Interviewer: One residue stands out on this target: a histidine, the only one at the site, with a ring that can offer both a flat face and polar nitrogens. The target is an HNH endonuclease from Microthrixaceae, perhaps just one domain of it, and the binder is a nanobody. Here are the sequences we start from.

Target: MAMETLSEAMTRLERDGYTESVAAHDDGLLHCSGCDAVCDPHDLTIDEVVRFEGDSNPDDEAVLFALNCGEHKSLYAVAFGPDTPPNDVAAVRALTKRHRDG

Starting binder: QVQLQESGGGLVQAGGSLRLSCAASGRTAFIRAMGWFRQAPGKEREFVAAIETTYGRTNYADSVKGRFTISRDNAKNTVYLQMNSLKPEDTAVYYCAASFVASARGYYDYWGQGTQVTVSS

Co-folded model of the target and the binder:
Amino acid sequence: MAMETLSEAMTRLERDGYTESVAAHDDGLLHCSGCDAVCDPHDLTIDEVVRFEGDSNPDDEAVLFALNCGEHKSLYAVAFGPDTPPNDVAAVRALTKRHRDG
Amino acid sequence: QVQLQESGGGLVQAGGSLRLSCAASGRTAFIRAMGWFRQAPGKEREFVAAIETTYGRTNYADSVKGRFTISRDNAKNTVYLQMNSLKPEDTAVYYCAASFVASARGYYDYWGQGTQVTVSS
Repeated sequence: MAMETLSEAMTRLERDGYTESVAAHDDGLLHCSGCDAVCDPHDLTIDEVVRFEGDSNPDDEAVLFALNCGEHKSLYAVAFGPDTPPNDVAAVRALTKRHRDG
Repeated sequence: QVQLQESGGGLVQAGGSLRLSCAASGRTAFIRAMGWFRQAPGKEREFVAAIETTYGRTNYADSVKGRFTISRDNAKNTVYLQMNSLKPEDTAVYYCAASFVASARGYYDYWGQGTQVTVSS
């Protein structure tokens, strides 16, 4: 019934072991914020994709990826829009292609 | 999940300086951007400045460029807004904001309670 919010999804996934956060860097890779892990968006496991649409406008969408790259379970959150940094656009494109194929 | 606490607001004479601080606690490893917004009485909340956590990219509203500087202490999950050459029109409640999403001016999910800055002439 109730739609899951971004915060609720992150809390749920944290309970499932996705306790790291990653960010897209200029090298085309996803870097852990609190550790030394580096994940290649072309060479990892996507365990879950959660999409969040606003009640009003599809252009306000956010996407949460639950990722596993080796021994590191991590979360990657990105909002779609004209202000999305190019590094995040490239990472989302790579992840979306891989998830689509699964 | 993220709590933000502003400090450093107050009353200052025109031409003076003030430094705002915002300490983040809770789920801070997920923060991708922090920034400052302000709202004067009877006006809409407006963007002031933001800093991204990965490369430290900064953005400023045109009205504050050259006068305000945003900076960040990653080890303490704290951002600062150094406000120089203050003008009466800078009078507002200043809000700290944080986002889990990579966007320079975009999607901010968490907000502080605000700190009053009053610039007298």

Interviewer: Where does that histidine meet the binder?

Designer: It is the target's His25, and in the starting model the binder's Thr54 and Tyr55, both in CDR2, pack against it. CDR1 lies over the neighboring strand and helix, while CDR3 reaches toward the strand around the target's Ala77 to Ala79. All structures and outcomes we discuss are computed, not measured, so whether any candidate really binds is unknown.

Interviewer: The first candidate changes CDR1 twice: arginine 27 to lysine and arginine 32 to lysine. What happens?

Designer: It comes out ahead in the prediction and becomes the current lead. Lys27 keeps the salt bridge to the target's Glu14. At 32, the arginine's salt bridge to Asp88 gives way to hydrogen bonds with Ser21 and the backbone of Val22, while packing on Ala23 remains. Perhaps the slimmer lysine suits this strand better, though the two mutations are not separated.

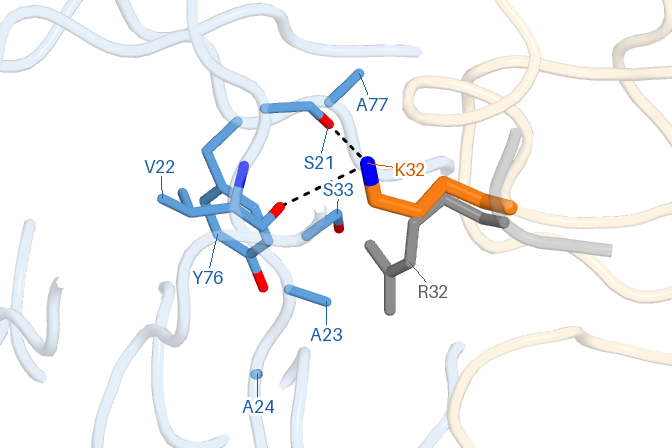
Arginine 32 to lysine beside the target's Ser21, Val22 and Ala23, with the old side chain gray, the new one orange and target residues blue. Only one of the repeated predictions is pictured each time, with dashes for its possible hydrogen bonds; the text goes by what most predictions agree on, which may be fewer bonds.

Interviewer: Next come alanine 29 to isoleucine in CDR1 and tyrosine 107 to tryptophan in CDR3. How does that pair fare?

Designer: It is predicted to strengthen binding, and it is carried forward. Ala29 barely reaches the target; Ile29 packs on Ser21 and hydrogen-bonds to it through its own backbone. Tyr107 already sits on Phe52, Gly54 and Ala62, and Trp107 extends that contact to Glu53, Asp60 and Glu61. The larger aromatic surface is a likely contributor, but the credit is shared.

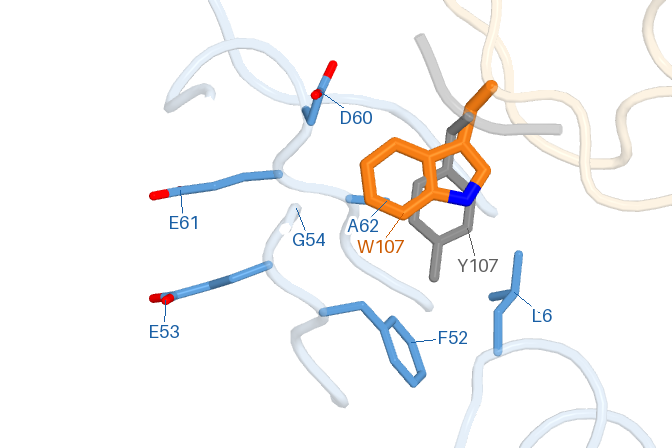
Tyrosine 107 to tryptophan near the target's Phe52, Gly54, Asp60 and Ala62.

Interviewer: Now lysine 32 goes back to arginine, alongside arginine 105 to glutamate in CDR3.

Designer: The predicted effect is negative, so the current lead stays. Arg32 still packs on Ala23 but loses the hydrogen bonds to Ser21 and the Val22 backbone. Arg105 has a salt bridge with the target's Asp83; Glu105 puts a negative charge near another one. That repulsion probably hurts, though the change at 32 may too.

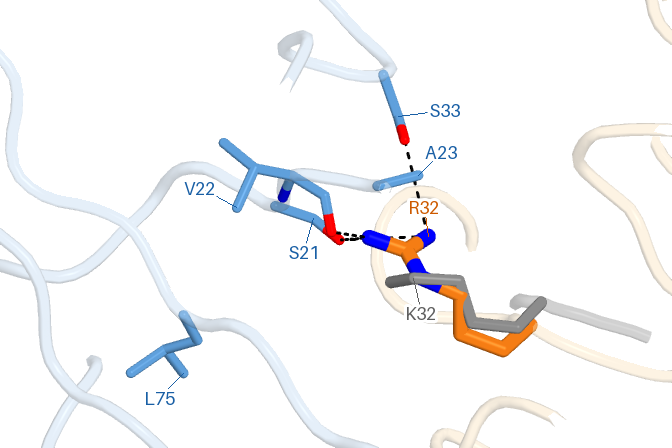
Lysine 32 to arginine near the target's Ser21, Val22 and Ala23.

Interviewer: Staying in CDR3, what about phenylalanine 100 to isoleucine with serine 103 to tyrosine?

Designer: This candidate comes out behind in the prediction and is dropped. Phe100 packs on Met10, and Ile100 touches both Leu6 and Met10. Ser103 hardly meets the target, whereas Tyr103 packs on Ala79, Gly81 and Asp83. Locally that looks like a gain, so the contacts at these two positions don't explain the result. Elsewhere, Ile29 loses its packing on Ser21 and Tyr55 its packing on Asp26.

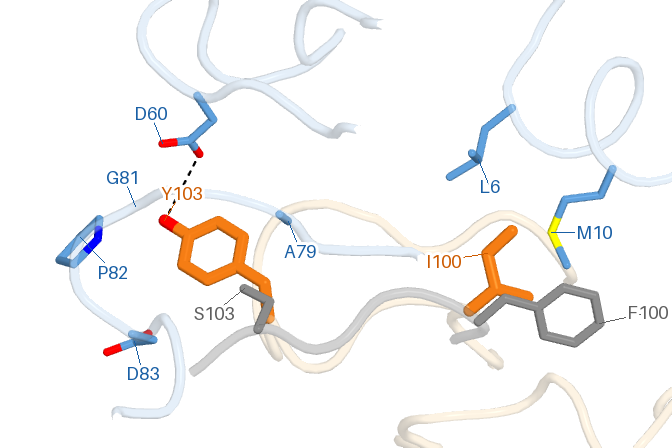
Phenylalanine 100 to isoleucine and serine 103 to tyrosine around the target's Leu6, Met10, Ala79 and Asp83.

Interviewer: Then alanine 102 to tyrosine, paired with arginine 105 to histidine.

Designer: That is predicted to be badly damaging, and the current lead is unchanged. Ala102 lies close to the target strand, sharing backbone hydrogen bonds with Ala77 and Ala79 and packing on Val78. Tyr102 loses all of that, and His105 loses the salt bridge to Asp83. A bulky ring may simply not fit where alanine lies so close, but the second mutation clouds the verdict.

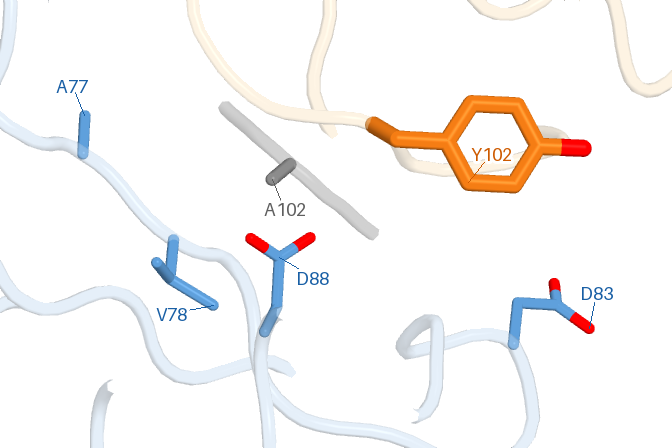
Alanine 102 to tyrosine near the target's Ala77, Val78 and Asp83.

Interviewer: Back to the histidine: threonine 54 to leucine in CDR2, with glycine 106 to arginine in CDR3.

Designer: The pair is predicted to boost binding and gives us a new current lead. Both Thr54 and Leu54 pack on His25, the leucine with a larger, greasier side chain. Gly106 has no steady contact, while Arg106 forms a salt bridge with the target's Asp60. Opposite charges meeting there offer a plausible reason, but neither mutation is tested alone.

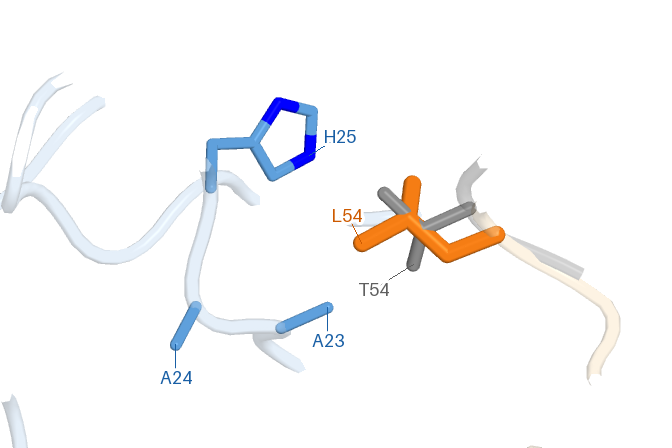
Threonine 54 to leucine against the target's Ala23, Ala24 and His25.

Interviewer: How about trimming two side chains, leucine 54 to valine and phenylalanine 100 to leucine?

Designer: The candidate is predicted to weaken binding, so it goes no further. Val54 still packs on His25, and Leu100 touches the same Leu6, Ser7 and Met10 as Phe100 does. The contact lists barely separate old from new; a little lost bulk is a possible cause, not a demonstrated one.

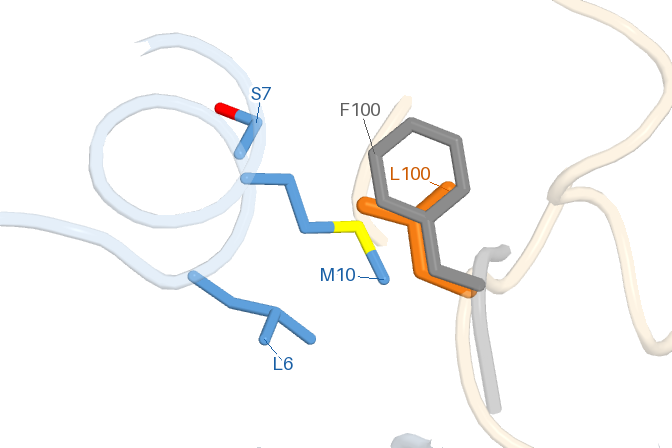
Phenylalanine 100 to leucine over the target's Leu6, Ser7 and Met10.

Interviewer: Next are arginine 57 to tyrosine, at the edge of CDR2, and tryptophan 107 to arginine.

Designer: Behind the current lead in the prediction, and not kept. Arg57 only grazes Pro85, and Tyr57 has no steady contact. Trp107 packs on Phe52, Asp60, Glu61, Ala62 and Ala79; Arg107 keeps packing only on Ala62 and adds a hydrogen bond to the Asp60 backbone. Losing the broad aromatic surface is the likelier problem.

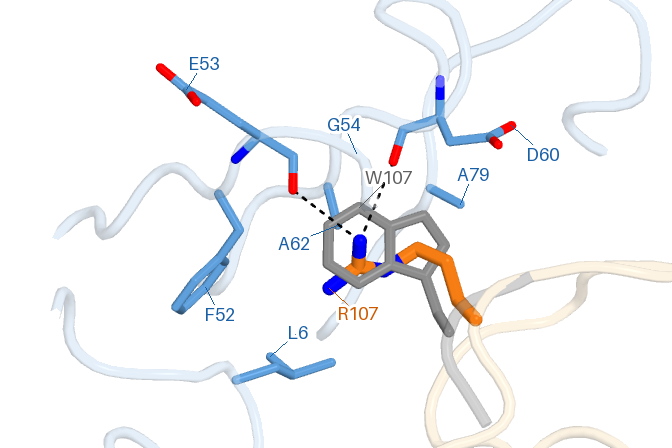
Tryptophan 107 to arginine near the target's Phe52, Asp60, Ala62 and Ala79.

Interviewer: And lysine 32 to tyrosine together with leucine 54 to asparagine?

Designer: The predicted effect is strongly negative, and the current lead holds. Tyr32 still packs on Ala23 but gives up lysine's hydrogen bond to the Val22 backbone. Leu54 packs on His25, where Asn54 makes only glancing contact. Asparagine is a small, polar stand-in for a greasy side chain, which may account for part of the loss.

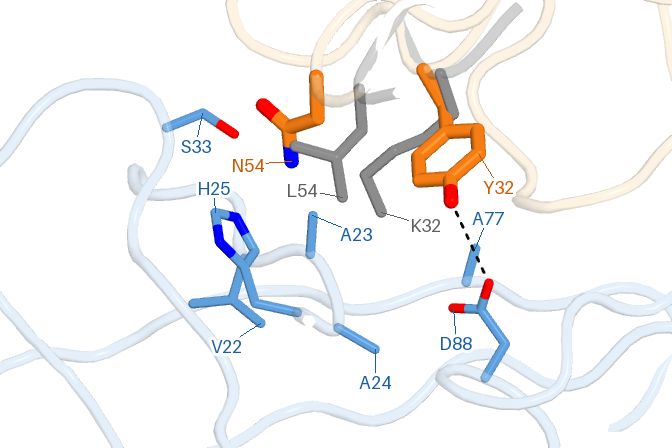
Lysine 32 to tyrosine and leucine 54 to asparagine near the target's Val22, Ala23 and His25.

Interviewer: Position 107 again, now tryptophan to histidine, with arginine 57 to asparagine.

Designer: This one is predicted to diminish binding and is set aside. His107 packs on Asp60 and hydrogen-bonds to its backbone, but loses tryptophan's packing on Phe52, Glu61, Ala62 and Ala79. Its smaller ring probably covers too little. Asn57 has no steady contact, much as Arg57 has only a faint one.

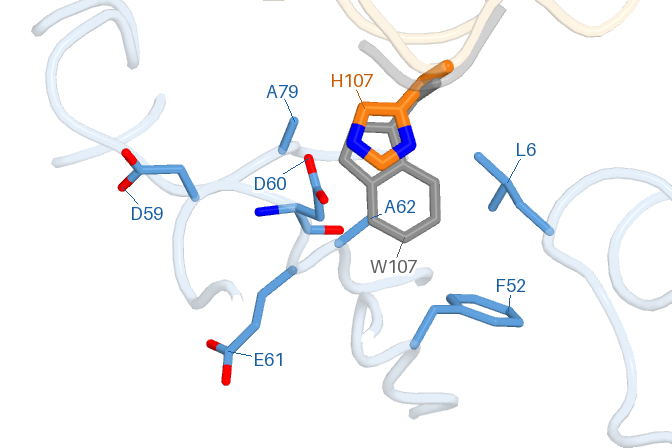
Tryptophan 107 to histidine near the target's Phe52, Asp60, Glu61 and Ala62.

Interviewer: Here is a triple: leucine 54 to valine, phenylalanine 100 to leucine and serine 103 to tyrosine.

Designer: It falls far behind in the prediction, so the current lead remains. Val54 and Leu100 keep their usual partners, and Tyr103 packs on Asp83 and Pro85. Meanwhile Trp107 loses packing on Glu61 and Ala79. A shift of the tryptophan might matter, but the contacts don't fully explain so large a drop.

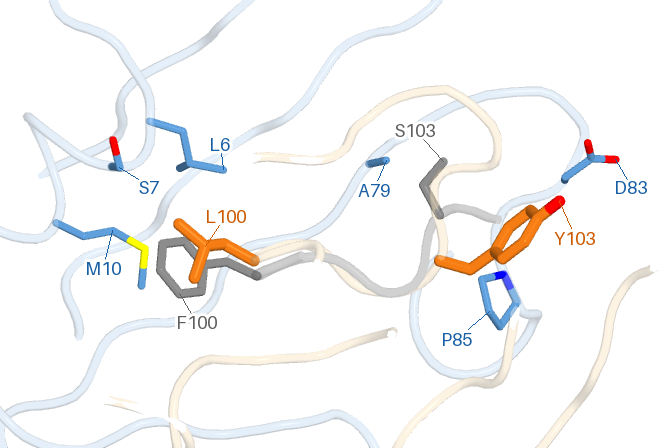
Phenylalanine 100 to leucine and serine 103 to tyrosine near the target's Leu6, Met10, Asp83 and Pro85.

Interviewer: What do polar replacements do in CDR2, leucine 54 to glutamine and tyrosine 55 to arginine?

Designer: They are predicted to be severely damaging together, and neither is kept. Gln54 trades His25 for packing and a hydrogen bond with Ser33. Tyr55 packs on Asp26 and bonds to its backbone; Arg55 instead bonds to the Ala24 backbone and forms a salt bridge with Asp88. These new polar contacts apparently don't repay the lost packing.

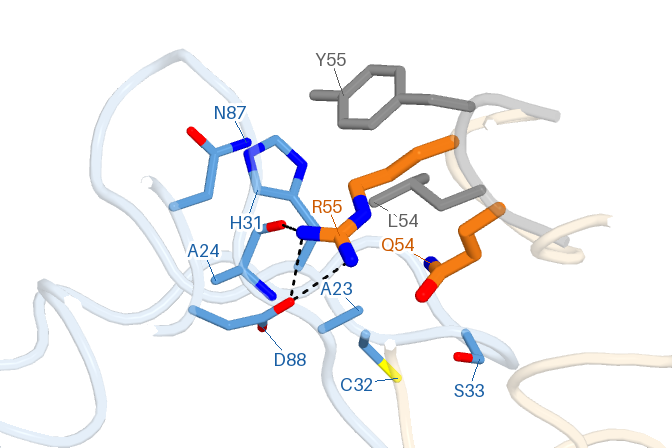
Leucine 54 to glutamine and tyrosine 55 to arginine near the target's Ala24, Ser33 and Asp88.

Interviewer: Then phenylalanine 30 to aspartate in CDR1, with arginine 57 to glycine.

Designer: Binding is predicted to weaken greatly, leaving the current lead in place. Phe30 packs on Met10, Glu20, Ser21 and Leu75, while Asp30 has just a hydrogen bond to Ser21. A charged side chain is a poor substitute for an aromatic one beside methionine and leucine. Gly57 loses only a slight contact.

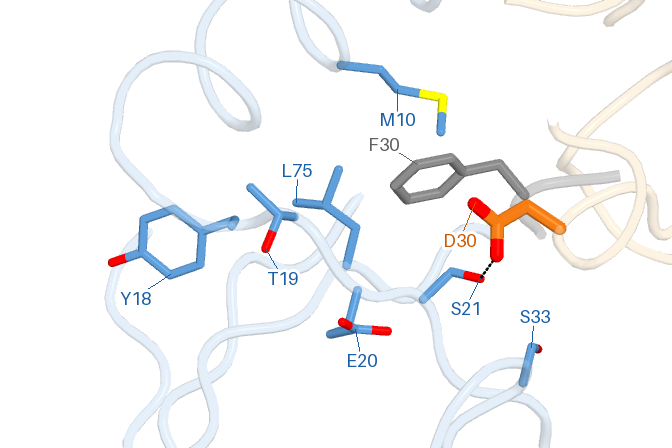
Phenylalanine 30 to aspartate near the target's Met10, Glu20, Ser21 and Leu75.

Interviewer: Another CDR3 triple: phenylalanine 100 to leucine, serine 103 to tyrosine and alanine 104 to leucine, with Leu54 left alone.

Designer: The combination is predicted to be advantageous and becomes the current lead. Leu100 keeps the contacts with Leu6, Ser7 and Met10. Tyr103 packs on Ala79, Gly81, Asp83 and Thr84 and hydrogen-bonds to the Asp83 backbone, which may be the main gain. Leu104 has no steady contact. Compared with the earlier triple, this one retains Leu54 and adds Leu104, so we can't say which difference matters.

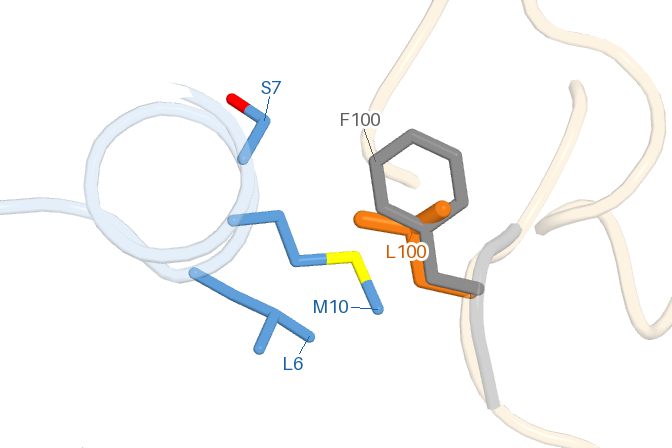
Phenylalanine 100 to leucine over the target's Leu6, Ser7 and Met10.

Interviewer: Now leucine 54 to valine with tyrosine 55 to aspartate.

Designer: Far behind in the prediction, and rejected. Val54 packs on Ala23 and His25, but Asp55 only brushes Asn87, losing tyrosine's packing on Asp26 and the bond to its backbone. Placing an acid where tyrosine meets an aspartate is a likely liability.

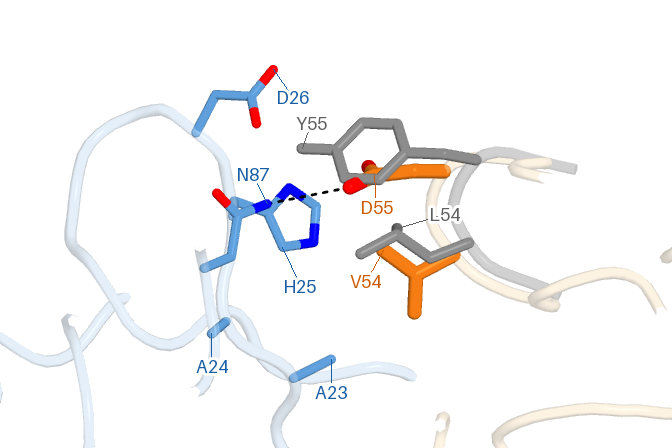
Leucine 54 to valine and tyrosine 55 to aspartate near the target's His25, Asp26 and Asn87.

Interviewer: And tyrosine 103 to leucine with arginine 106 to phenylalanine?

Designer: The candidate is predicted to bind less well, so the current lead survives. Leu103 still packs on Ala79, Gly81 and Asp83 but cannot replace tyrosine's side-chain hydrogen bond to the Asp83 backbone. Phe106 loses the salt bridge to Asp60. Less polar pairing is a reasonable explanation, shared between the two.

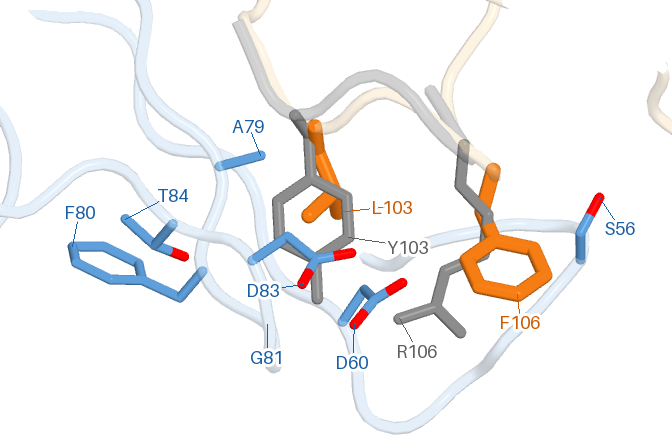
Tyrosine 103 to leucine and arginine 106 to phenylalanine near the target's Asp60, Ala79 and Asp83.

Interviewer: Where does that leave us?

Designer: With the Leu100, Tyr103 and Leu104 candidate as the overall best, predicted to bind far better than the start.

Final binder: QVQLQESGGGLVQAGGSLRLSCAASGKTIFIKAMGWFRQAPGKEREFVAAIETLYGRTNYADSVKGRFTISRDNAKNTVYLQMNSLKPEDTAVYYCAASLVAYLRRWYDYWGQGTQVTVSS

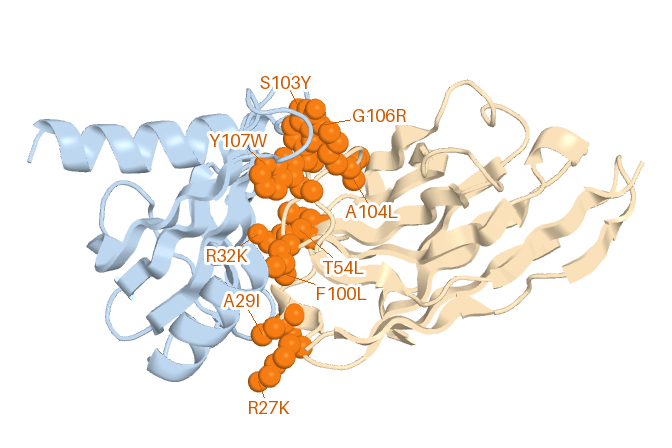
The whole final complex, target pale blue and binder pale orange, with side chains that differ from the start as orange spheres.

Interviewer: So what does this target want from a binder?

Designer: The predictions favor greasy or aromatic side chains at the center: Phe30 on Met10 and Leu75, Leu54 on His25, and a broad tryptophan at 107 across Phe52 and Ala62. Tyr55 is best left alone, since both replacements sit in candidates that fall far behind. Lysine looks preferable at 32, and a positive charge at 27 and 106 answers Glu14 and Asp60.

Interviewer: And what should be avoided?

Designer: Polar side chains at 54, an acid at 30 or 55, and a bulky ring at 102. Tyr103 is helpful only in some company, and Leu100 likewise, so treat them as context-dependent. Position 57 hardly touches the target, so its changes say little. Most mutations travel in groups, so these are leanings, not proofs.